Scientist: How can a nanobody grip a surface where strands meet loops, and where oily side chains lie among serines, threonines and glycines? It has to cover the nonpolar patches without stranding the polar groups beside them. The site belongs to a bacterial OB-fold domain-containing protein from Vibrio cholerae.

The target sequence is: MSDDTPVTLTGFITSSLGGDLYRFADSTGDIIVEIESDKWFGVNVTPETKVTIWGEIEKEFRSTRIDVSMIRLAN

The starting nanobody is: QVQLQESGGGLVQAGGSLRLSCTASGRTFSVQVMGWFRQAPGKDREFVAAIFWDSGSTDNAGSVKGRFTISRDNAKNTVYLQMNSLKPEDTAVYYCAASKGFNPKPLSSYAYWGQGTQVTVSS

Structure prediction before any mutation:
Amino acid sequence: MSDDTPVTLTGFITSSLGGDLYRFADSTGDIIVEIESDKWFGVNVTPETKVTIWGEIEKEFRSTRIDVSMIRLAN
Amino acid sequence: QVQLQESGGGLVQAGGSLRLSCTASGRTFSVQVMGWFRQAPGKDREFVAAIFWDSGSTDNAGSVKGRFTISRDNAKNTVYLQMNSLKPEDTAVYYCAASKGFNPKPLSSYAYWGQGTQVTVSS
Repeated sequence: MSDDTPVTLTGFITSSLGGDLYRFADSTGDIIVEIESDKWFGVNVTPETKVTIWGEIEKEFRSTRIDVSMIRLAN
Repeated sequence: QVQLQESGGGLVQAGGSLRLSCTASGRTFSVQVMGWFRQAPGKDREFVAAIFWDSGSTDNAGSVKGRFTISRDNAKNTVYLQMNSLKPEDTAVYYCAASKGFNPKPLSSYAYWGQGTQVTVSS
């Protein structure tokens, strides 16, 4: 069902969509990511905070998203 | 640039209910999360509940799950904390807070704070 391809991206979390879903954007576009509450740890991430995310690509009916396993401040 | 005003605190008997309100003003477009924290005498301020402004998703501390419900009224820039089945250990100053970030639990995520409203639960 899902692709499960590992991915690492650097960019910005720009909005909350509900259900642990967020919009993530970089210079090439945006994608929906899933970030469970325990994955944030103590990091303070605003739409202006550049982050690196690690996760797996999940392809579901009509959609592709990243299931994020780790998020950290970039640089 | 965000001002928060709490209301609705007071004295209530154990088992009773209160609803707290928090109205946000100023540059509220930057707010991602609104939350409630509380501080009992002699204790550290602790997370109670939060709501994501755009999506309406909520998060509650385990100690209040099932008893407290956070909600919002976007038209009034207001969040509410409905507190049911109150216990003496819920006695605290309750603070409304607003965050520009998406992580709702740490105190360090919140840039804007209200002055607090006292909730006292008597047996």

Colleague: None of these binders has been made or assayed, so every structure and outcome is a computed prediction. Numbering runs sequentially along each chain, without an antibody scheme.

The target offers strand residues Ile13 to Gly18 and Tyr22, with loops bearing Gly19, Asp20 and Trp40 to Pro47. The binder brings Gln32 from CDR1 against Pro47, Phe52 and Ser55 from CDR2 against the strands, and Phe102 and Asn103 from CDR3 toward Trp40 and its neighbors. This design is our reference until a variant improves on it.

Scientist: What does Asp54Asn/Ser57Ala do to the binder?

Colleague: Predicted affinity is lower. In CDR2, Asp54 grazes the target's Ser16, and Ser57 grazes its Gly18 and Gly19. The variant loses a charge and a hydroxyl, and cannot be placed reliably on the target. Either mutation could be responsible, and neither is kept.

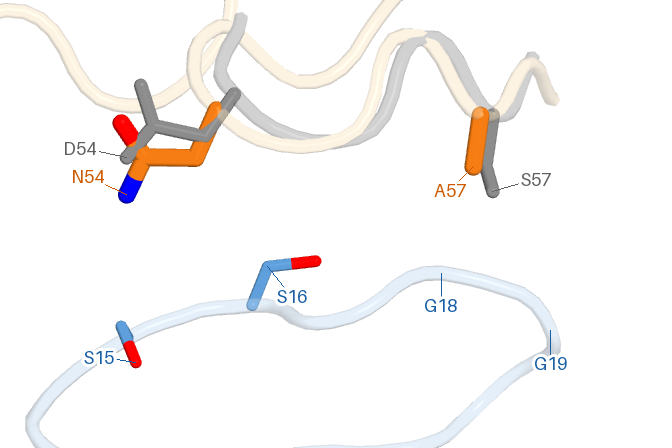
Ser57Ala and Asp54Asn near target Ser15, Ser16, Gly18 and Gly19, with old side chains gray, new ones orange and target residues blue. Each close-up shows one of several predicted models, with close polar atoms joined by dashes; the discussion ignores those that don't recur across predictions.

Scientist: And Gly101Leu/Pro106Arg, in CDR3?

Colleague: That is predicted to destabilize the complex severely. Gly101 skims target residues 44 to 46, and Pro106 skims Phe41 and Gly42. No dependable binding geometry emerges for the variant. Glycine and proline both shape backbones, so the loop may be distorted or crowded, though the two effects cannot be separated.

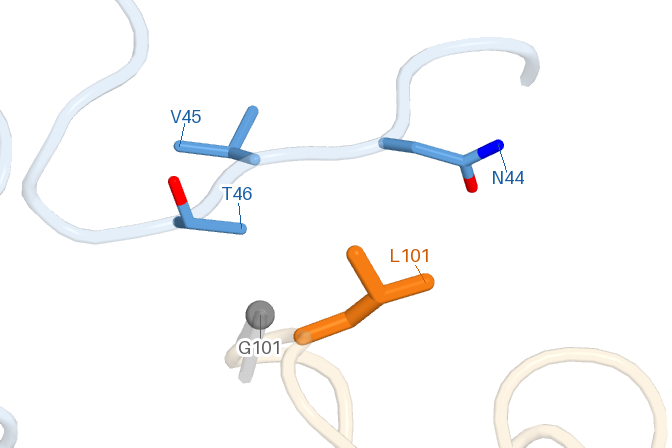
Gly101Leu with the target's Asn44, Val45 and Thr46.

Scientist: How does Asp59Ser fare?

Colleague: Predicted affinity is essentially unchanged. Neither side chain makes a lasting contact with the target from this CDR2 position, so the charge seems to matter little. The reference keeps Asp59.

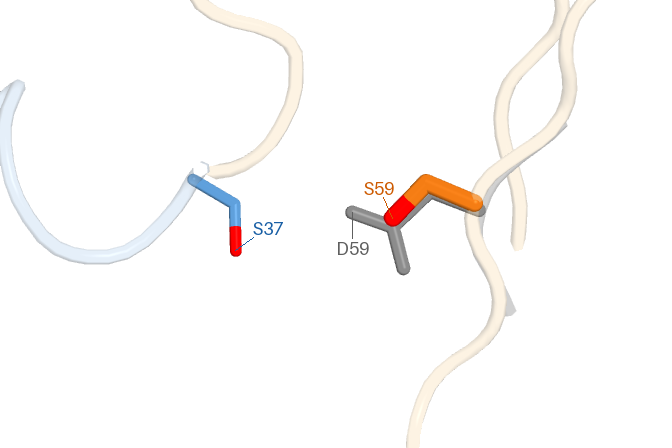
Asp59Ser with the target's Ser37.

Scientist: What about Phe52Leu/Lys100Asp?

Colleague: It is expected to be a much weaker binder. Phe52 rests on the target's Ser16 and Tyr22, while Lys100 in CDR3 only brushes residues 45 to 47. With the ring removed and the charge reversed, the binder's placement becomes uncertain. This pair alone cannot tell us which mutation matters.

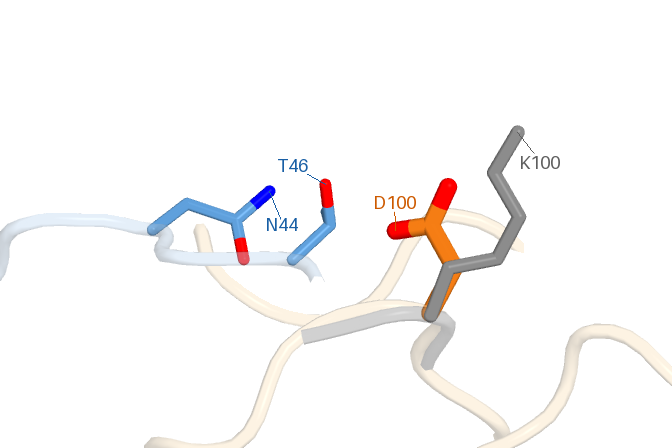
Lys100Asp with the target's Asn44 and Thr46.

Scientist: And Phe52Val/Ser108Phe?

Colleague: Predicted affinity is far lower, with no trustworthy arrangement of the complex. Valine probably cannot cover the target's Ser16 and Tyr22 as the ring does. Meanwhile Ser108, in light contact with the target's Asn44, becomes much bulkier. Either could hurt.

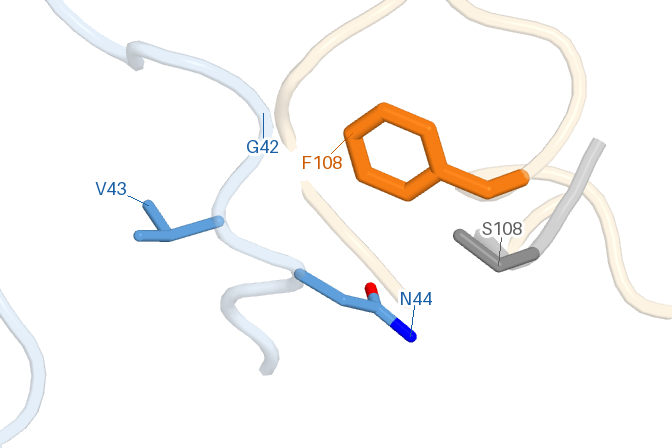
Ser108Phe with the target's Gly42, Val43 and Asn44.

Scientist: What happens with Ser55Ala?

Colleague: The predicted stability of the complex hardly moves. Alanine lies against the target's Leu17 just as serine does, so that contact apparently needs no hydroxyl. A hydrogen bond also appears between the binder's Ser109 backbone and the target's Asn44, without a net benefit. Ser55 stays.

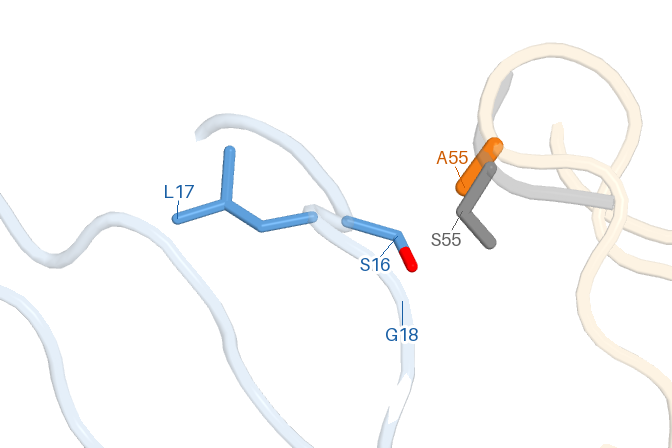
Ser55Ala with the target's Ser16, Leu17 and Gly18.

Scientist: And Phe52Leu by itself?

Colleague: It is predicted to destabilize the complex greatly, so this mutation is enough to account for the result with Lys100Asp. The well-defined fit on the target's Ser16 and Tyr22 gives way to an uncertain placement. Leucine is hydrophobic too, which suggests that the ring's broad, flat shape is what counts.

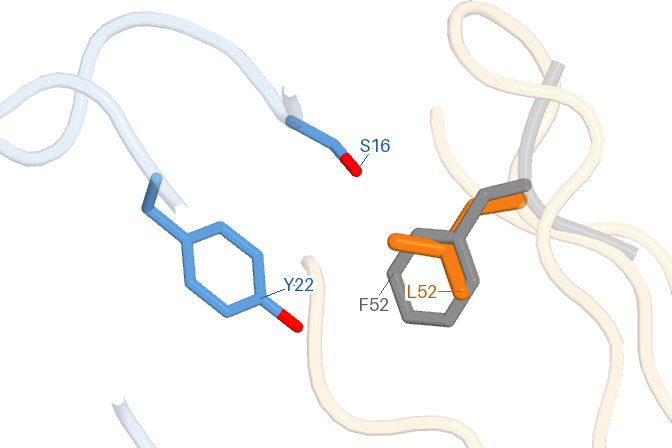
Phe52Leu with the target's Ser16 and Tyr22.

Scientist: What does Lys100Glu give?

Colleague: It is expected to bind about as well as the reference. Glutamate brushes the target's Val45, Thr46 and Pro47 just as lysine does. Since reversing the charge makes so little difference, an important electrostatic pairing is unlikely. Lys100 remains.

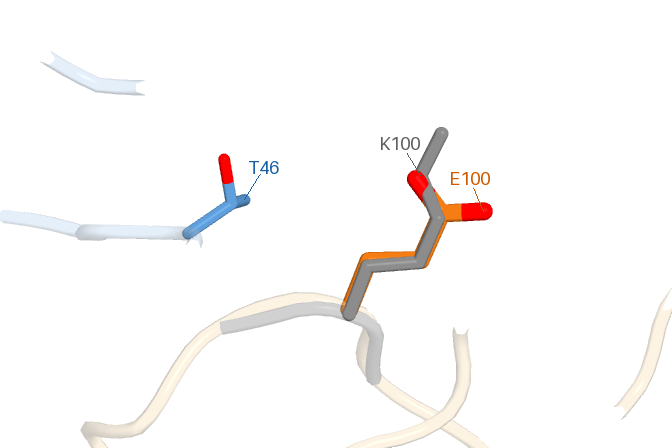
Lys100Glu with the target's Thr46.

Scientist: How about Phe52Lys/Phe102Leu?

Colleague: Predicted affinity is sharply lower. Phe102 nestles among the target's Ile13, Ser15, Ser16, Tyr22, Trp40, Val45, Thr46 and Pro47, and its backbone hydrogen-bonds to that of Val45. Leucine offers less surface there, while lysine brings a charge where Phe52 meets Tyr22. The variant has no convincing docked position, and the blame cannot be divided.

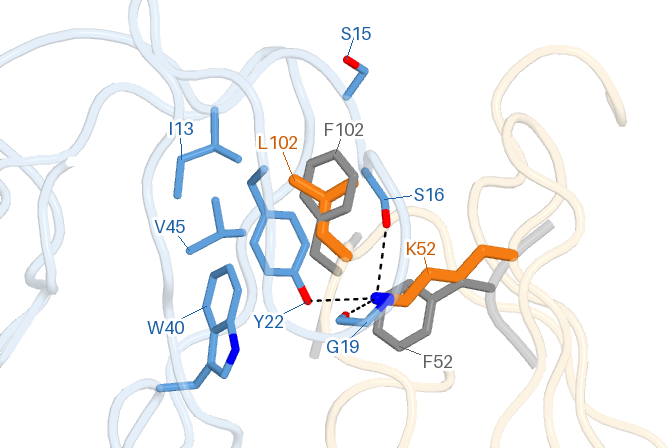
Phe102Leu and Phe52Lys with the target's Ile13, Ser15, Ser16, Gly19, Tyr22, Trp40 and Val45.

Scientist: And Phe102Glu?

Colleague: A far weaker binder is expected, and its orientation is unresolved. The ring's surroundings, including the target's Ile13, Tyr22, Trp40 and Val45, are largely nonpolar. Glutamate would give up that packing and probably pay heavily to strip water from its charge.

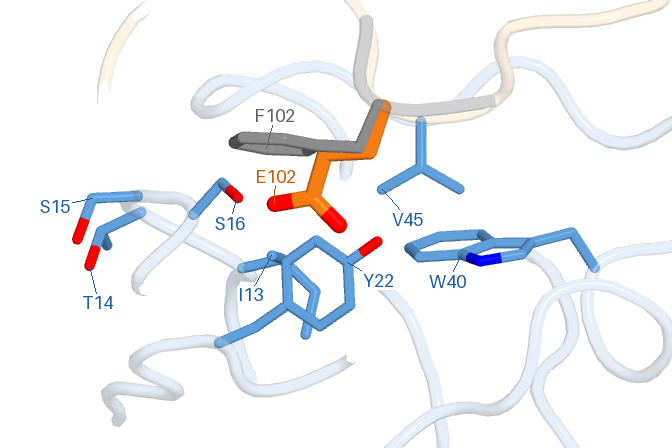
Phe102Glu, laid onto the reference's pose, with the target's Ile13, Thr14, Ser15, Ser16, Tyr22, Trp40 and Val45.

Scientist: What does Lys100Asp do alone?

Colleague: It leaves predicted affinity about level, which further implicates Phe52Leu in their pairing. Aspartate still skims the target's Thr46 and Pro47, but no longer Val45. The binder's Pro106 settles against Gly42, and its Ser109 gains packing and a backbone hydrogen bond with Asn44, while Phe102 loses its packing against Val45. These shifts may cancel, and the reference stands.

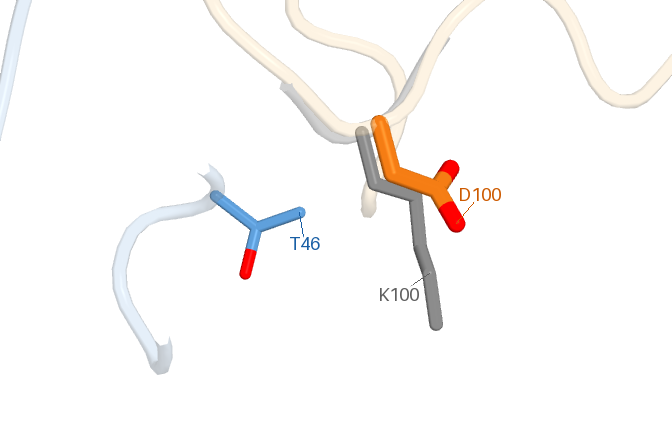
Lys100Asp with the target's Thr46.

Scientist: What about Asn103Lys?

Colleague: The complex is predicted to be strongly destabilized. Asn103 lies against the target's Trp40 and hydrogen-bonds to the backbone of Phe41 and Val43. With lysine, no clear binding mode remains. A long, charged side chain may not fit so close to that loop.

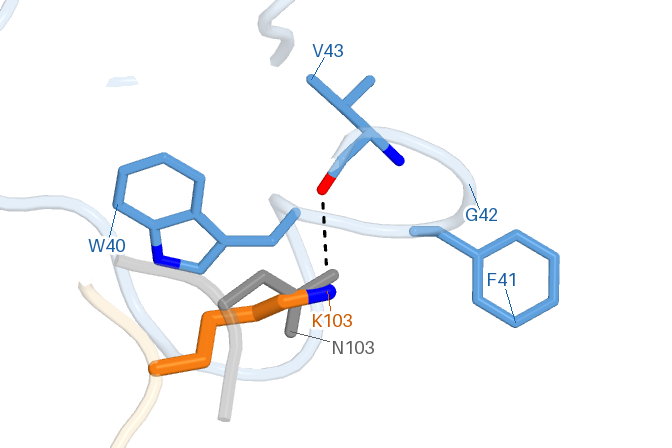
Asn103Lys with the target's Trp40, Phe41, Gly42 and Val43.

Scientist: And Phe52Asn?

Colleague: Predicted affinity is lower, and the placement is again unreliable. A small amide presumably cannot replace the ring against the target's Ser16 and Tyr22. The penalty is milder than with leucine, a difference the contacts do not explain.

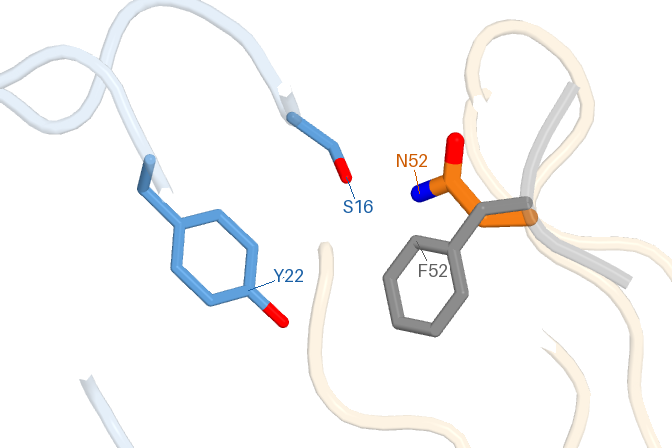
Phe52Asn with the target's Ser16 and Tyr22.

Scientist: How does Lys100His compare?

Colleague: It is expected to be neither stronger nor weaker as a binder. Histidine keeps slight contact with the target's Thr46 and Pro47. The binder's Phe102 additionally reaches Thr14, with no evident payoff, so the mutation is not adopted.

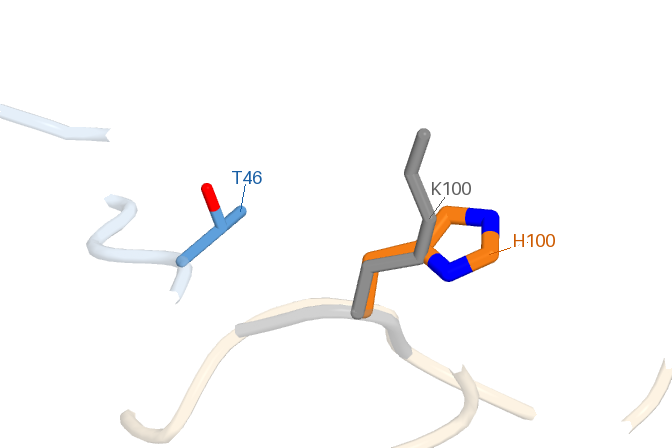
Lys100His with the target's Thr46.

Scientist: And Lys100Arg?

Colleague: Predicted affinity stays much the same. Arginine preserves the positive charge and only grazes the target's Thr46 and Pro47. With acidic, basic and aromatic side chains all tolerated, position 100 looks peripheral, and it remains lysine.

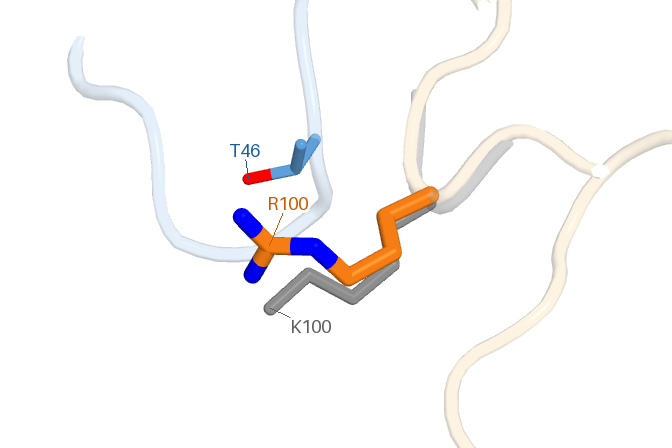
Lys100Arg with the target's Thr46.

Scientist: What comes of Asp59Glu?

Colleague: No appreciable change in stability is predicted. Aspartate has no persistent partner, whereas the longer glutamate comes near the target's Asp20. Like charges repel, but water may screen them here. The reference is still the starting design.

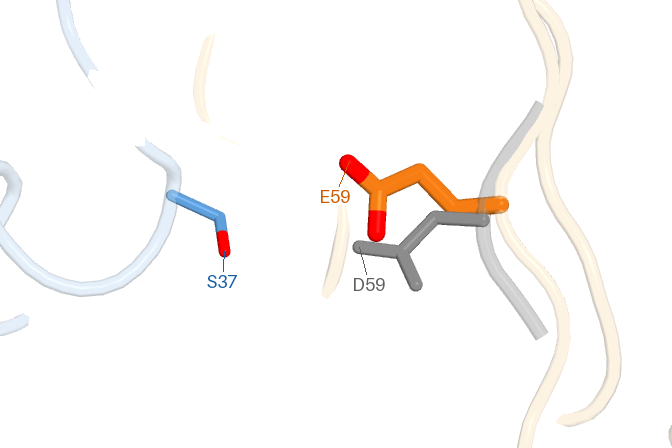
Asp59Glu with the target's Ser37.

Scientist: And Ser109Asn?

Colleague: Predicted affinity is higher. Ser109, in CDR3, only just reaches the target's Asn44. Asparagine lies against that residue and hydrogen-bonds to the backbone of Val43. Its longer polar side chain seems to bridge a gap that serine leaves open. This variant becomes the reference.

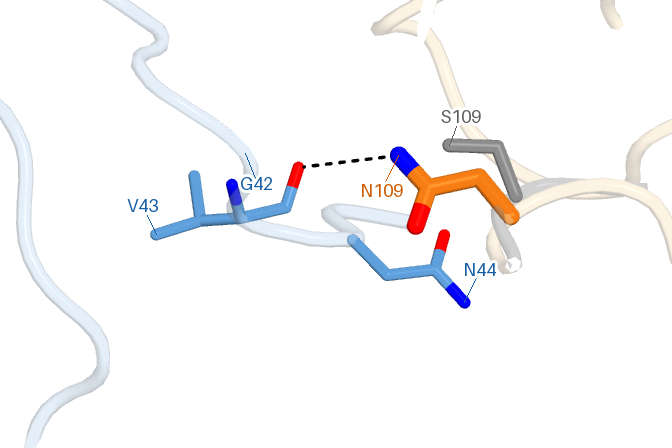
Ser109Asn with the target's Gly42, Val43 and Asn44.

Scientist: On that background, what does Ser57Asp/Asn103Val do?

Colleague: It is predicted to stabilize the complex. In the reference, Ser57 hydrogen-bonds to the backbone of the target's Gly19; aspartate keeps that link and adds packing against Gly18. Val103 gives up asparagine's hydrogen bond to the Val43 backbone, but stays on Trp40 and also meets Gly42. Unlike lysine, valine is compact and uncharged, which may suit this spot.

Two more hydrogen bonds disappear: one the reference makes from binder Ser55 to target Ser16, and the one from Asn109 to Val43. Better packing may outweigh those losses, but neither mutation can be credited separately. Both join Asn109 in the new reference.

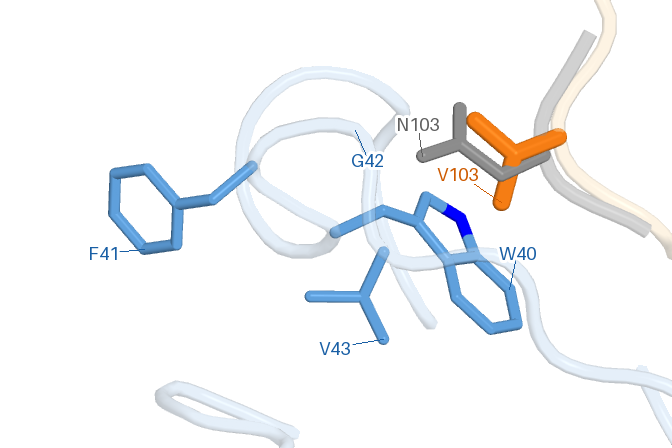
Asn103Val with the target's Trp40, Phe41, Gly42 and Val43.

Scientist: And Phe102Trp?

Colleague: That is expected to be a stronger binder. Tryptophan retains phenylalanine's contacts, including the backbone pairing with the target's Val45, and adds packing against Thr14 and Val45 that the reference lacks. It also hydrogen-bonds to the backbone of Ile13, presumably through its ring NH, and its own backbone bonds to Asn44.

Elsewhere, the binder's Ser55 regains its hydrogen bond to Ser16 and packs against it, and Ser99 bonds to Asn44. The larger ring appears to fill the hydrophobic space better while satisfying a polar group at its edge. The mutation is kept.

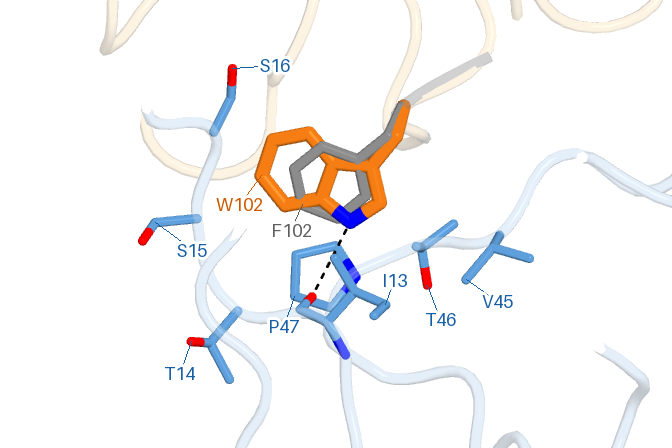
Phe102Trp with the target's Ile13, Thr14, Ser15, Ser16, Val45, Thr46 and Pro47.

Scientist: Which design comes out best overall?

Colleague: The one carrying Ser57Asp/Phe102Trp/Asn103Val/Ser109Asn. Its predicted affinity is far higher than the starting design's, and its interface is modelled with confidence.

Its sequence is: QVQLQESGGGLVQAGGSLRLSCTASGRTFSVQVMGWFRQAPGKDREFVAAIFWDSGDTDNAGSVKGRFTISRDNAKNTVYLQMNSLKPEDTAVYYCAASKGWVPKPLSNYAYWGQGTQVTVSS

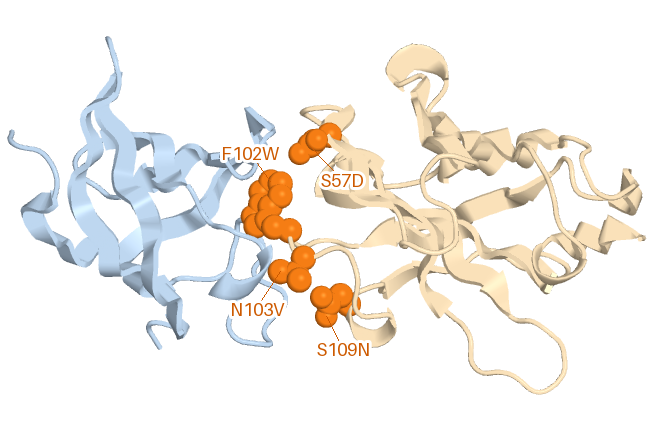
The whole final complex, with the target pale blue, the binder pale orange and side chains that differ from the start as orange spheres.

Scientist: So what does this target want from a binder?

Colleague: The predictions favor a large aromatic side chain at binder position 102, between the target's strands and its Trp40 to Pro47 loop, with tryptophan preferred for its extra surface and hydrogen-bond donor. They also favor phenylalanine at 52, over the target's Ser16, where every replacement tried lowers predicted affinity.

Around those rings, they favor compact side chains that fit closely. Valine at 103 against the target's Trp40 and aspartate at 57 beside its Gly18 and Gly19 are supported as a pair. Asparagine suits 109, where it packs against the target's Asn44, a residue that also hydrogen-bonds to Ser99 and to the CDR3 backbone. Gln32 covers the target's Pro47, and a small residue at 55 meets its Leu17. Positions 59 and 100 tolerate changes of charge but offer no predicted gain.

The predictions argue against losing the ring at 52, putting an acid at 102 or placing lysine at 103. They also advise caution with the CDR2 pair Asp54 and Ser57 when changed to asparagine and alanine, and with bulky replacements for both Gly101 and Pro106, which may shape the loop that carries the central ring.